The starting design is a nanobody of 119 residues, modelled against a largely helical site on Mobilization protein. Every structure here is a prediction, and every verdict on binding is calculated from those structures rather than measured.

The target sequence: MAYHDTRHLKDREIKSRYDDETYEALKAVARLHKLQLAVFVRMCVEEKLESIVELDVNGKHMQA

The starting nanobody: QVQLVESGGGLVQAGGTLKLSCAASGSIGHIIYNAWYRQAPGKQRELVASIGIFDNTNYADSVKGRFTISKDNAENTLYLRMNSLKPEDTAVYYCKAKIYKDGESNTYWGQGTQVTVSS

The predicted pose of the binder on its target:
Amino acid sequence: MAYHDTRHLKDREIKSRYDDETYEALKAVARLHKLQLAVFVRMCVEEKLESIVELDVNGKHMQA
Amino acid sequence: QVQLVESGGGLVQAGGTLKLSCAASGSIGHIIYNAWYRQAPGKQRELVASIGIFDNTNYADSVKGRFTISKDNAENTLYLRMNSLKPEDTAVYYCKAKIYKDGESNTYWGQGTQVTVSS
Repeated sequence: MAYHDTRHLKDREIKSRYDDETYEALKAVARLHKLQLAVFVRMCVEEKLESIVELDVNGKHMQA
Repeated sequence: QVQLVESGGGLVQAGGTLKLSCAASGSIGHIIYNAWYRQAPGKQRELVASIGIFDNTNYADSVKGRFTISKDNAENTLYLRMNSLKPEDTAVYYCKAKIYKDGESNTYWGQGTQVTVSS
């Protein structure tokens, strides 16, 4: 066996609900980028967190 | 494996213009986030500009209105157009990319390109 299988330790799931307008927009944009919906949502979250963390580290601006 | 290669640095007089490029090569998935950083001698590395997956941009106050970040997704190339350069812009400029591929997100850095602005 590999030392350990870390995939399960990295695969946390968060459930969220959206109104119809937002959900249809998410589906349409994910399709435009040729991504599965969950992957697209994950990429959006990761991009936003990266932006926030970088502004914090540089001590410039904390606005969302 | 992904490599980032910067180019376009050099020596320029104050008031001049330079355009930096950062080409990403290798097995590239999806670029989530691109940024330019710089580091002057004796100073901490600082964010210059960033661009996200919706072309949303951020700029350091010191470069706002003078520098423009952009990207070419088809060529996986990030740009920084620097106008009205000042001696204070002298630094090594680094390209950063956060890339999603095969269920994982990883951060990559270029080796840097020197920009020197003489008075």

Residues are numbered sequentially along each chain, without an antibody numbering scheme. The nanobody's His30 and Ile32 in CDR1, with Ile53 and Phe54 in CDR2, cover a mostly nonpolar patch formed by the target's Leu35, Phe40, Met43 and Cys44. Tyr100 in CDR3 lies against the target's Val39, Arg42 and Met43. Alongside runs an acidic strip, the target's Glu46, Glu47, Glu50 and Glu54, which takes hydrogen bonds and salt bridges from the nanobody. Each candidate changes the working design, the best so far, and is compared with it.

What happens when the nanobody's phenylalanine 54 goes to leucine? Predicted binding is about the same. The ring rests on the target's Phe40 and Cys44, whereas leucine only grazes the target's His33, so the ring appears dispensable. The working design stays as it is.

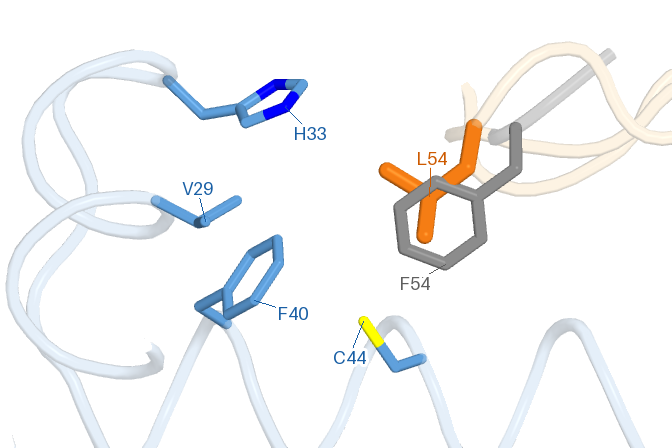
Phenylalanine 54 to leucine near the target's Val29, His33, Phe40 and Cys44, with the old side chain gray, the new one orange and target residues blue. Here and below, any dashes link polar atoms that lie close in one sampled model; the text follows the consensus of the predictions, so the two can differ.

How does tyrosine 33 to threonine fare in CDR1? The candidate is predicted to bind worse. Tyrosine lies along the target's Glu50, Ser51 and Glu54, hydrogen bonding to the last. With threonine the model finds no reliable pose, leaving the cause unclear.

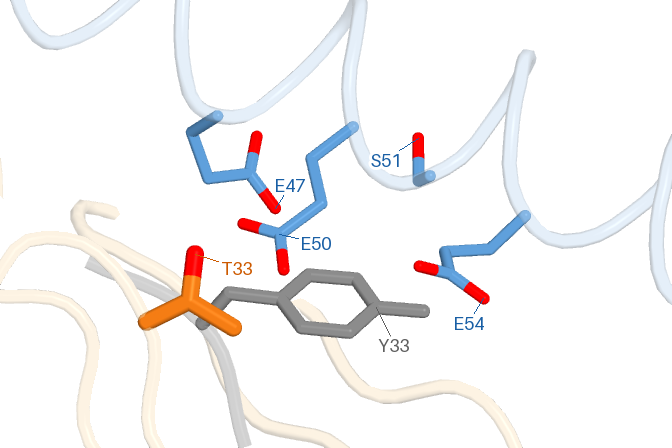
Tyrosine 33 to threonine, with the target's Glu47, Glu50, Ser51 and Glu54.

What about alanine 35 to serine, in the same loop? This change is computed to be favorable. Alanine hardly reaches the target's Glu54, while serine's hydroxyl hydrogen bonds to it, plausibly giving the carboxylate a partner for little added bulk. The nanobody's Ile32, Tyr33 and Leu47 also gain contact with the target's Glu46, Glu47 and Met62, respectively. Ser35 joins the working design.

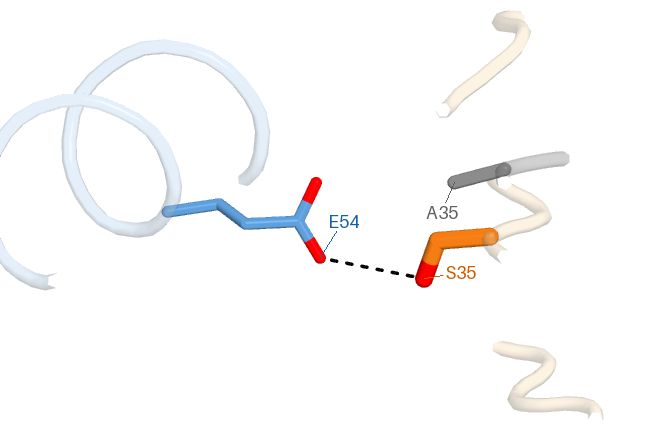
Alanine 35 to serine beside the target's Glu54.

What if serine 35 to arginine comes with glycine 52 to leucine in CDR2? The pair is far less likely to bind, by the model, and no dependable pose emerges. Larger side chains replace both the serine bonded to the target's Glu54 and a glycine that just brushes its Glu47. Crowding is possible at either site.

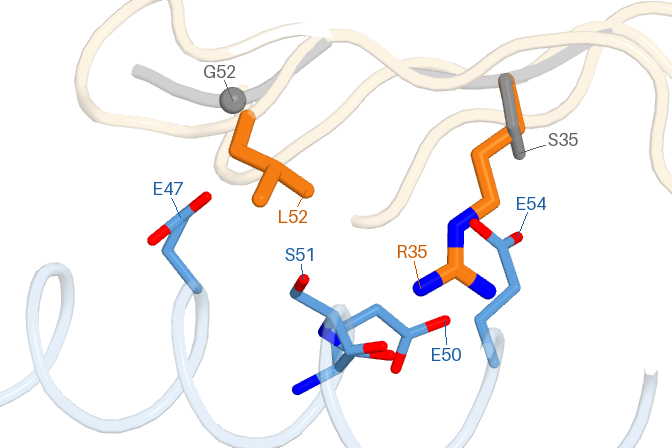
Serine 35 to arginine and glycine 52 to leucine, laid onto the earlier pose with the target's Glu47, Glu50, Ser51 and Glu54.

And isoleucine 32 to arginine with glycine 52 to asparagine? Predicted binding is much worse, with no convincing placement. Isoleucine fits against the target's Met43, Glu46 and Glu47. Arginine could suit the acids yet sit poorly on methionine, and position 52 grows too, so neither change can be singled out.

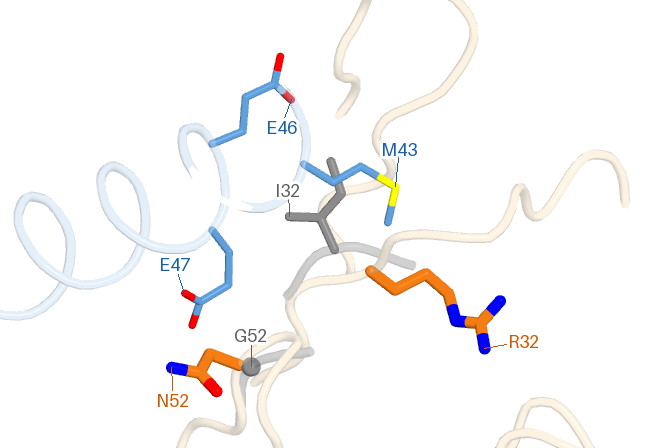
Isoleucine 32 to arginine and glycine 52 to asparagine, overlaid on the earlier pose with the target's Met43, Glu46 and Glu47.

How does serine 35 to alanine do alongside tyrosine 100 to lysine? The combination is computed to be strongly unfavorable, and the pose becomes uncertain. It removes the hydroxyl bonded to the target's Glu54 and the ring covering its Val39, Arg42 and Met43. The starting design holds a pose with Ala35, which casts suspicion on placing lysine near the positive Arg42, though that change is not tested alone.

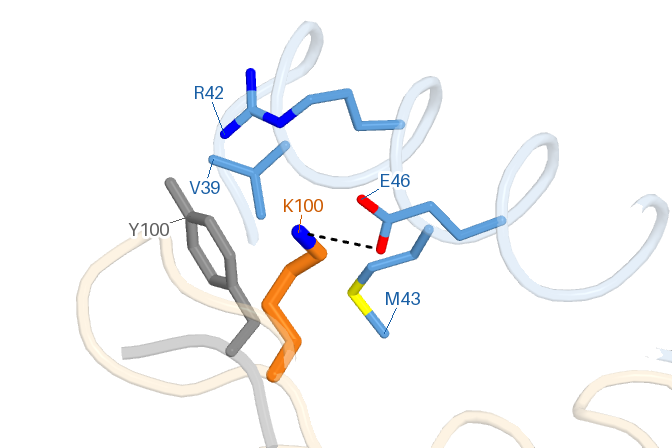
Tyrosine 100 to lysine among the target's Val39, Arg42, Met43 and Glu46.

Does lysine 101 to glycine matter in CDR3? The model sees essentially no difference in binding. Neither residue keeps steady contact with the target. A salt bridge from the nanobody's Glu104 to the target's Arg7 disappears at no evident cost, and Lys101 stays.

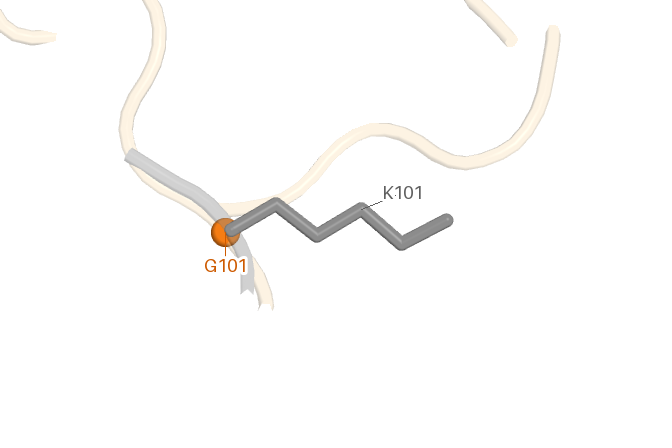
Lysine 101 to glycine, with no target residue close enough to draw.

What comes of isoleucine 53 to phenylalanine together with phenylalanine 54 to leucine? This candidate is predicted to bind better. Isoleucine touches the target's Cys44 and Glu47, and the new ring extends that coverage to Phe40 and Met43. Leu54 settles against the target's His33, while the bridge to its Arg7 is lost. Since Leu54 alone was neutral earlier, the gain probably comes from Phe53 filling the nonpolar patch, perhaps with room left by its smaller neighbor. Both changes are carried forward.

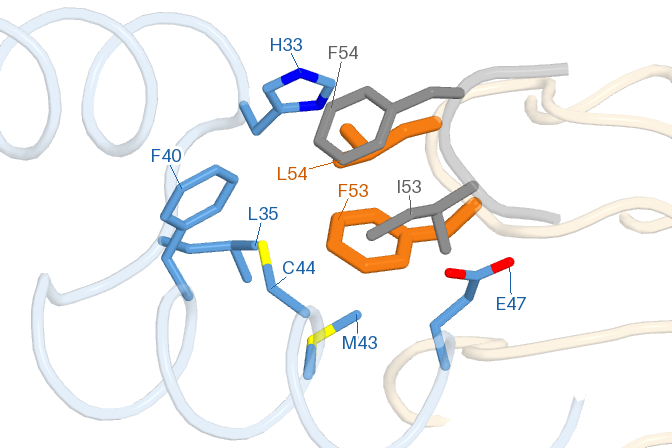
Isoleucine 53 to phenylalanine and phenylalanine 54 to leucine, with the target's His33, Leu35, Phe40, Met43, Cys44 and Glu47.

Where does serine 105 to asparagine lead in CDR3? By the model, it is less likely to bind. Both side chains hydrogen bond to the target's Glu46, so the contacts do not explain the drop.

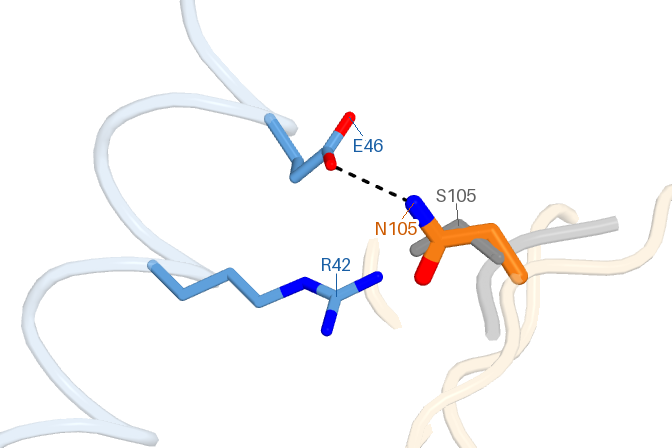
Serine 105 to asparagine near the target's Arg42 and Glu46.

What does phenylalanine 53 to valine do? It is computed to be highly unfavorable and yields no trustworthy pose. Valine is nonpolar but probably too short to span the target's Phe40, Met43, Cys44 and Glu47 as the ring does.

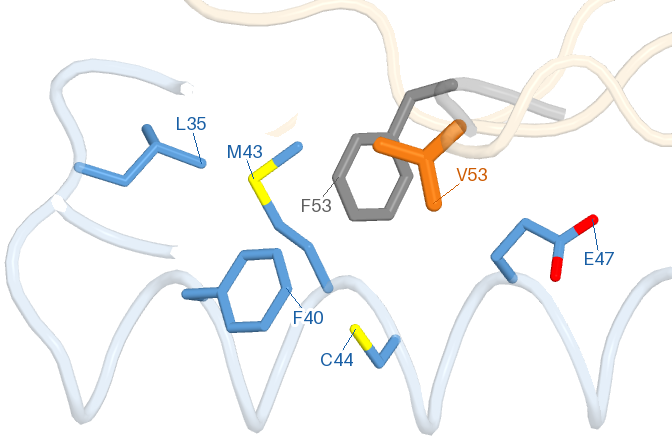
Phenylalanine 53 to valine, placed on the earlier pose with the target's Leu35, Phe40, Met43, Cys44 and Glu47.

How about glycine 52 to tyrosine? The candidate is predicted to bind far worse. The ring reaches the target's Glu47 and Ser51, but the nanobody's Tyr33 loses those same contacts and moves its hydrogen bond from Glu54 to Glu50. The nanobody also gains bonds from Phe53's backbone to Glu47 and from Lys98 to Glu46, which do not compensate. Every replacement of Gly52 tried fares badly, suggesting little room here, although only this one is tested alone.

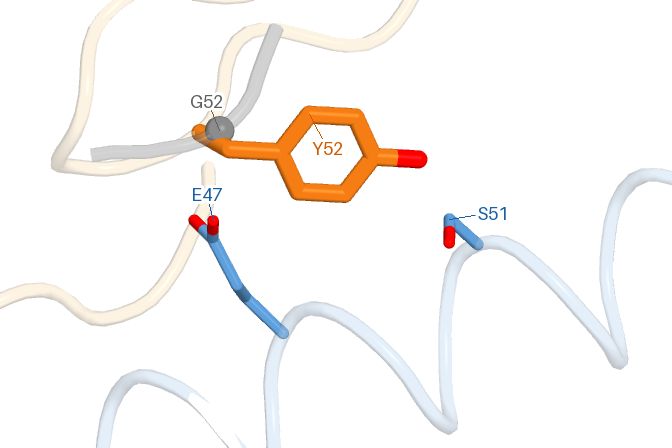
Glycine 52 to tyrosine beside the target's Glu47 and Ser51.

What follows from serine 105 to glutamate? Binding becomes much less likely, by the model. Glutamate forms a salt bridge with the target's Arg42 but puts negative charge beside its Glu46, serine's former partner. The pose shifts, and the nanobody's Tyr33 leaves the target's Ser51 and Glu54. Repulsion may add to a more general preference for a small residue here.

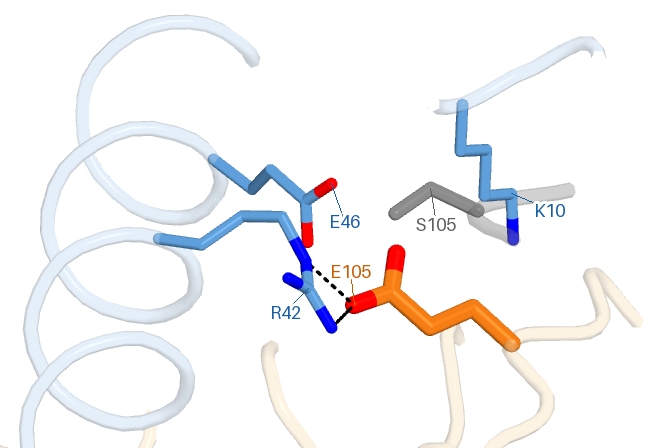
Serine 105 to glutamate, with the target's Lys10, Arg42 and Glu46.

What does serine 35 to arginine do by itself? The change is computed to be roughly neutral and is not kept. A salt bridge replaces the hydrogen bond to the target's Glu54, but the nanobody's Tyr33 loses hold of Ser51 and Glu54 and bonds to Glu50 instead. Gains and losses may cancel. This tolerance also points toward Leu52 as the trouble in the earlier pairing, though the working design has since changed.

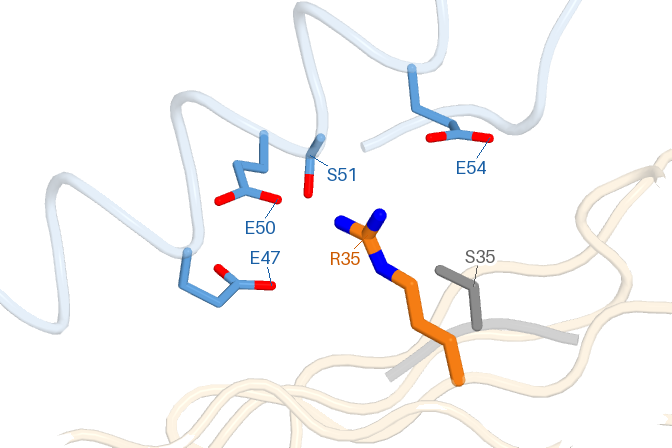
Serine 35 to arginine near the target's Glu47, Glu50, Ser51 and Glu54.

How do leucine 54 to phenylalanine and asparagine 58 to arginine work together in CDR2? They are predicted to bind worse. Phe54 reclaims the target's Phe40 and Cys44, while the nanobody's Phe53 loses both, along with Glu47, and turns to the target's His33. Position 58 trades the target's Leu55 for Gln63. The rings seem to compete for one patch, but the arginine may also contribute.

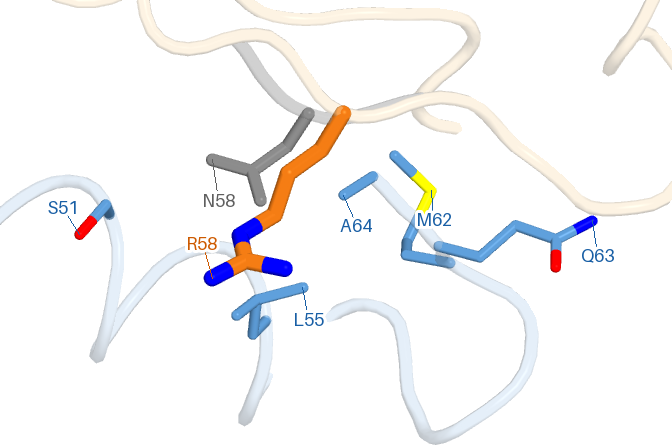
Asparagine 58 to arginine, with the target's Ser51, Leu55, Met62, Gln63 and Ala64.

What of tyrosine 59 to methionine in CDR2 with glycine 103 to valine in CDR3? The likelihood of binding holds about level, by the model. Position 59 has no lasting target contact either way, and position 103 bonds to the target's Arg42 through its backbone, which valine preserves. Neither change is adopted.

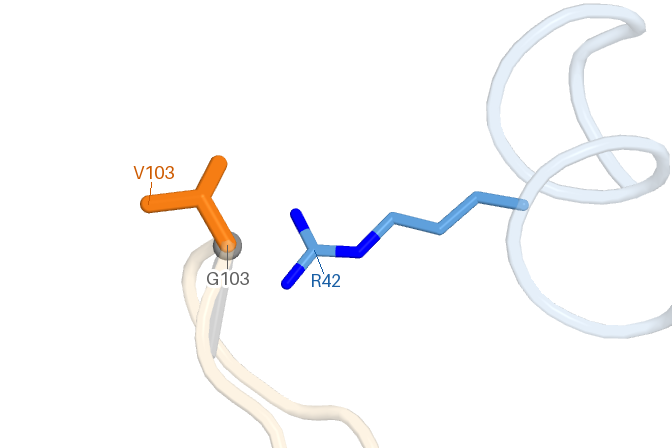
Glycine 103 to valine beside the target's Arg42.

What results from isoleucine 32 to tyrosine plus phenylalanine 53 to leucine? Predicted binding falls sharply, and the model settles on no clear pose. Both original residues touch the target's Met43 and Glu47. Enlarging one and shrinking the other may spoil their shared fit, but their effects cannot be separated.

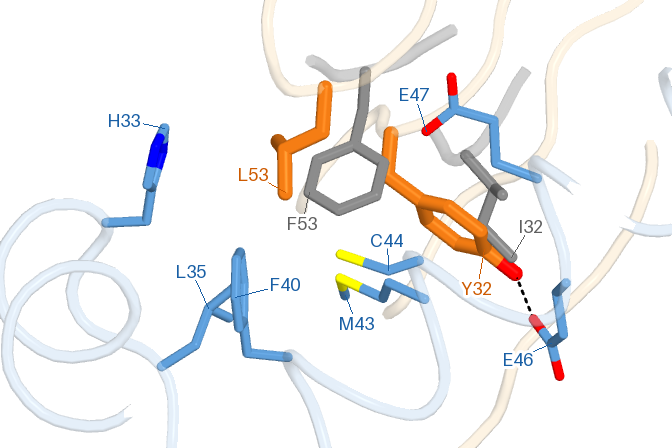
Phenylalanine 53 to leucine and isoleucine 32 to tyrosine, with the target's His33, Leu35, Phe40, Met43, Cys44, Glu46 and Glu47.

How does tyrosine 33 to alanine turn out? It is more likely to bind, by the model, and enters the working design. Tyrosine's packing on the target's Glu47, Glu50, Ser51 and Glu54 and its hydrogen bond give way to a faint touch on Glu47. The contacts do not explain the gain. Nor is smaller simply better, since threonine did worse, albeit before the changes at 35, 53 and 54.

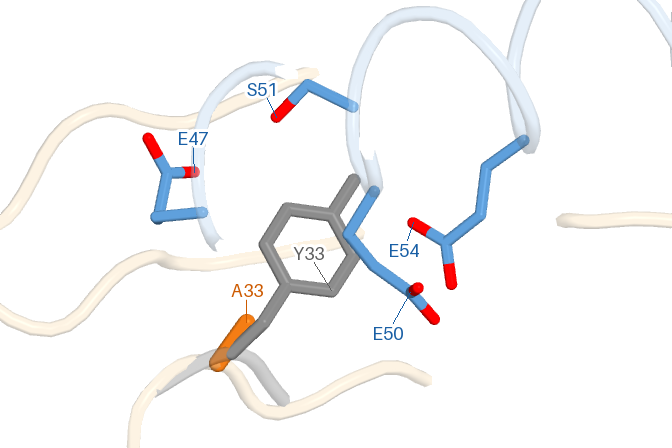
Tyrosine 33 to alanine, with the target's Glu47, Glu50, Ser51 and Glu54.

The best design overall combines Ala33, Ser35, Phe53 and Leu54. It is predicted to bind far better than the start, with moderate confidence in the modelled interface.

Its sequence: QVQLVESGGGLVQAGGTLKLSCAASGSIGHIIANSWYRQAPGKQRELVASIGFLDNTNYADSVKGRFTISKDNAENTLYLRMNSLKPEDTAVYYCKAKIYKDGESNTYWGQGTQVTVSS

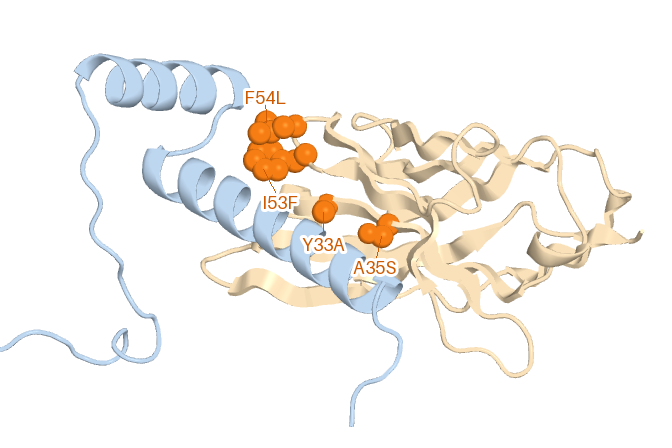
The whole final complex, with the target pale blue, the nanobody pale orange and side chains that differ from the start as orange spheres.

For the target's nonpolar patch around Phe40, Met43 and Cys44, the predictions favor an aromatic ring at nanobody position 53, supported by Ile32 and with leucine at 54. The nanobody's His30 and Tyr100 cover the patch's edges, and its backbone at 103 holds the target's Arg42.

Along the acidic strip, the favored design supplies hydrogen bond donors and positive charges: Ser35 and Tyr37 for the target's Glu54, Asn56 for Glu47, Ser105 for Glu46, Lys96 for Glu50 and Glu54, and Lys98 for Glu50. Of these, only the serines were varied. In this setting, the predictions also prefer alanine to tyrosine at 33. They argue against bulk at 52, valine at 53, and asparagine or glutamate at 105, and more tentatively against replacing Ile32 or Tyr100 or setting a second ring beside Phe53.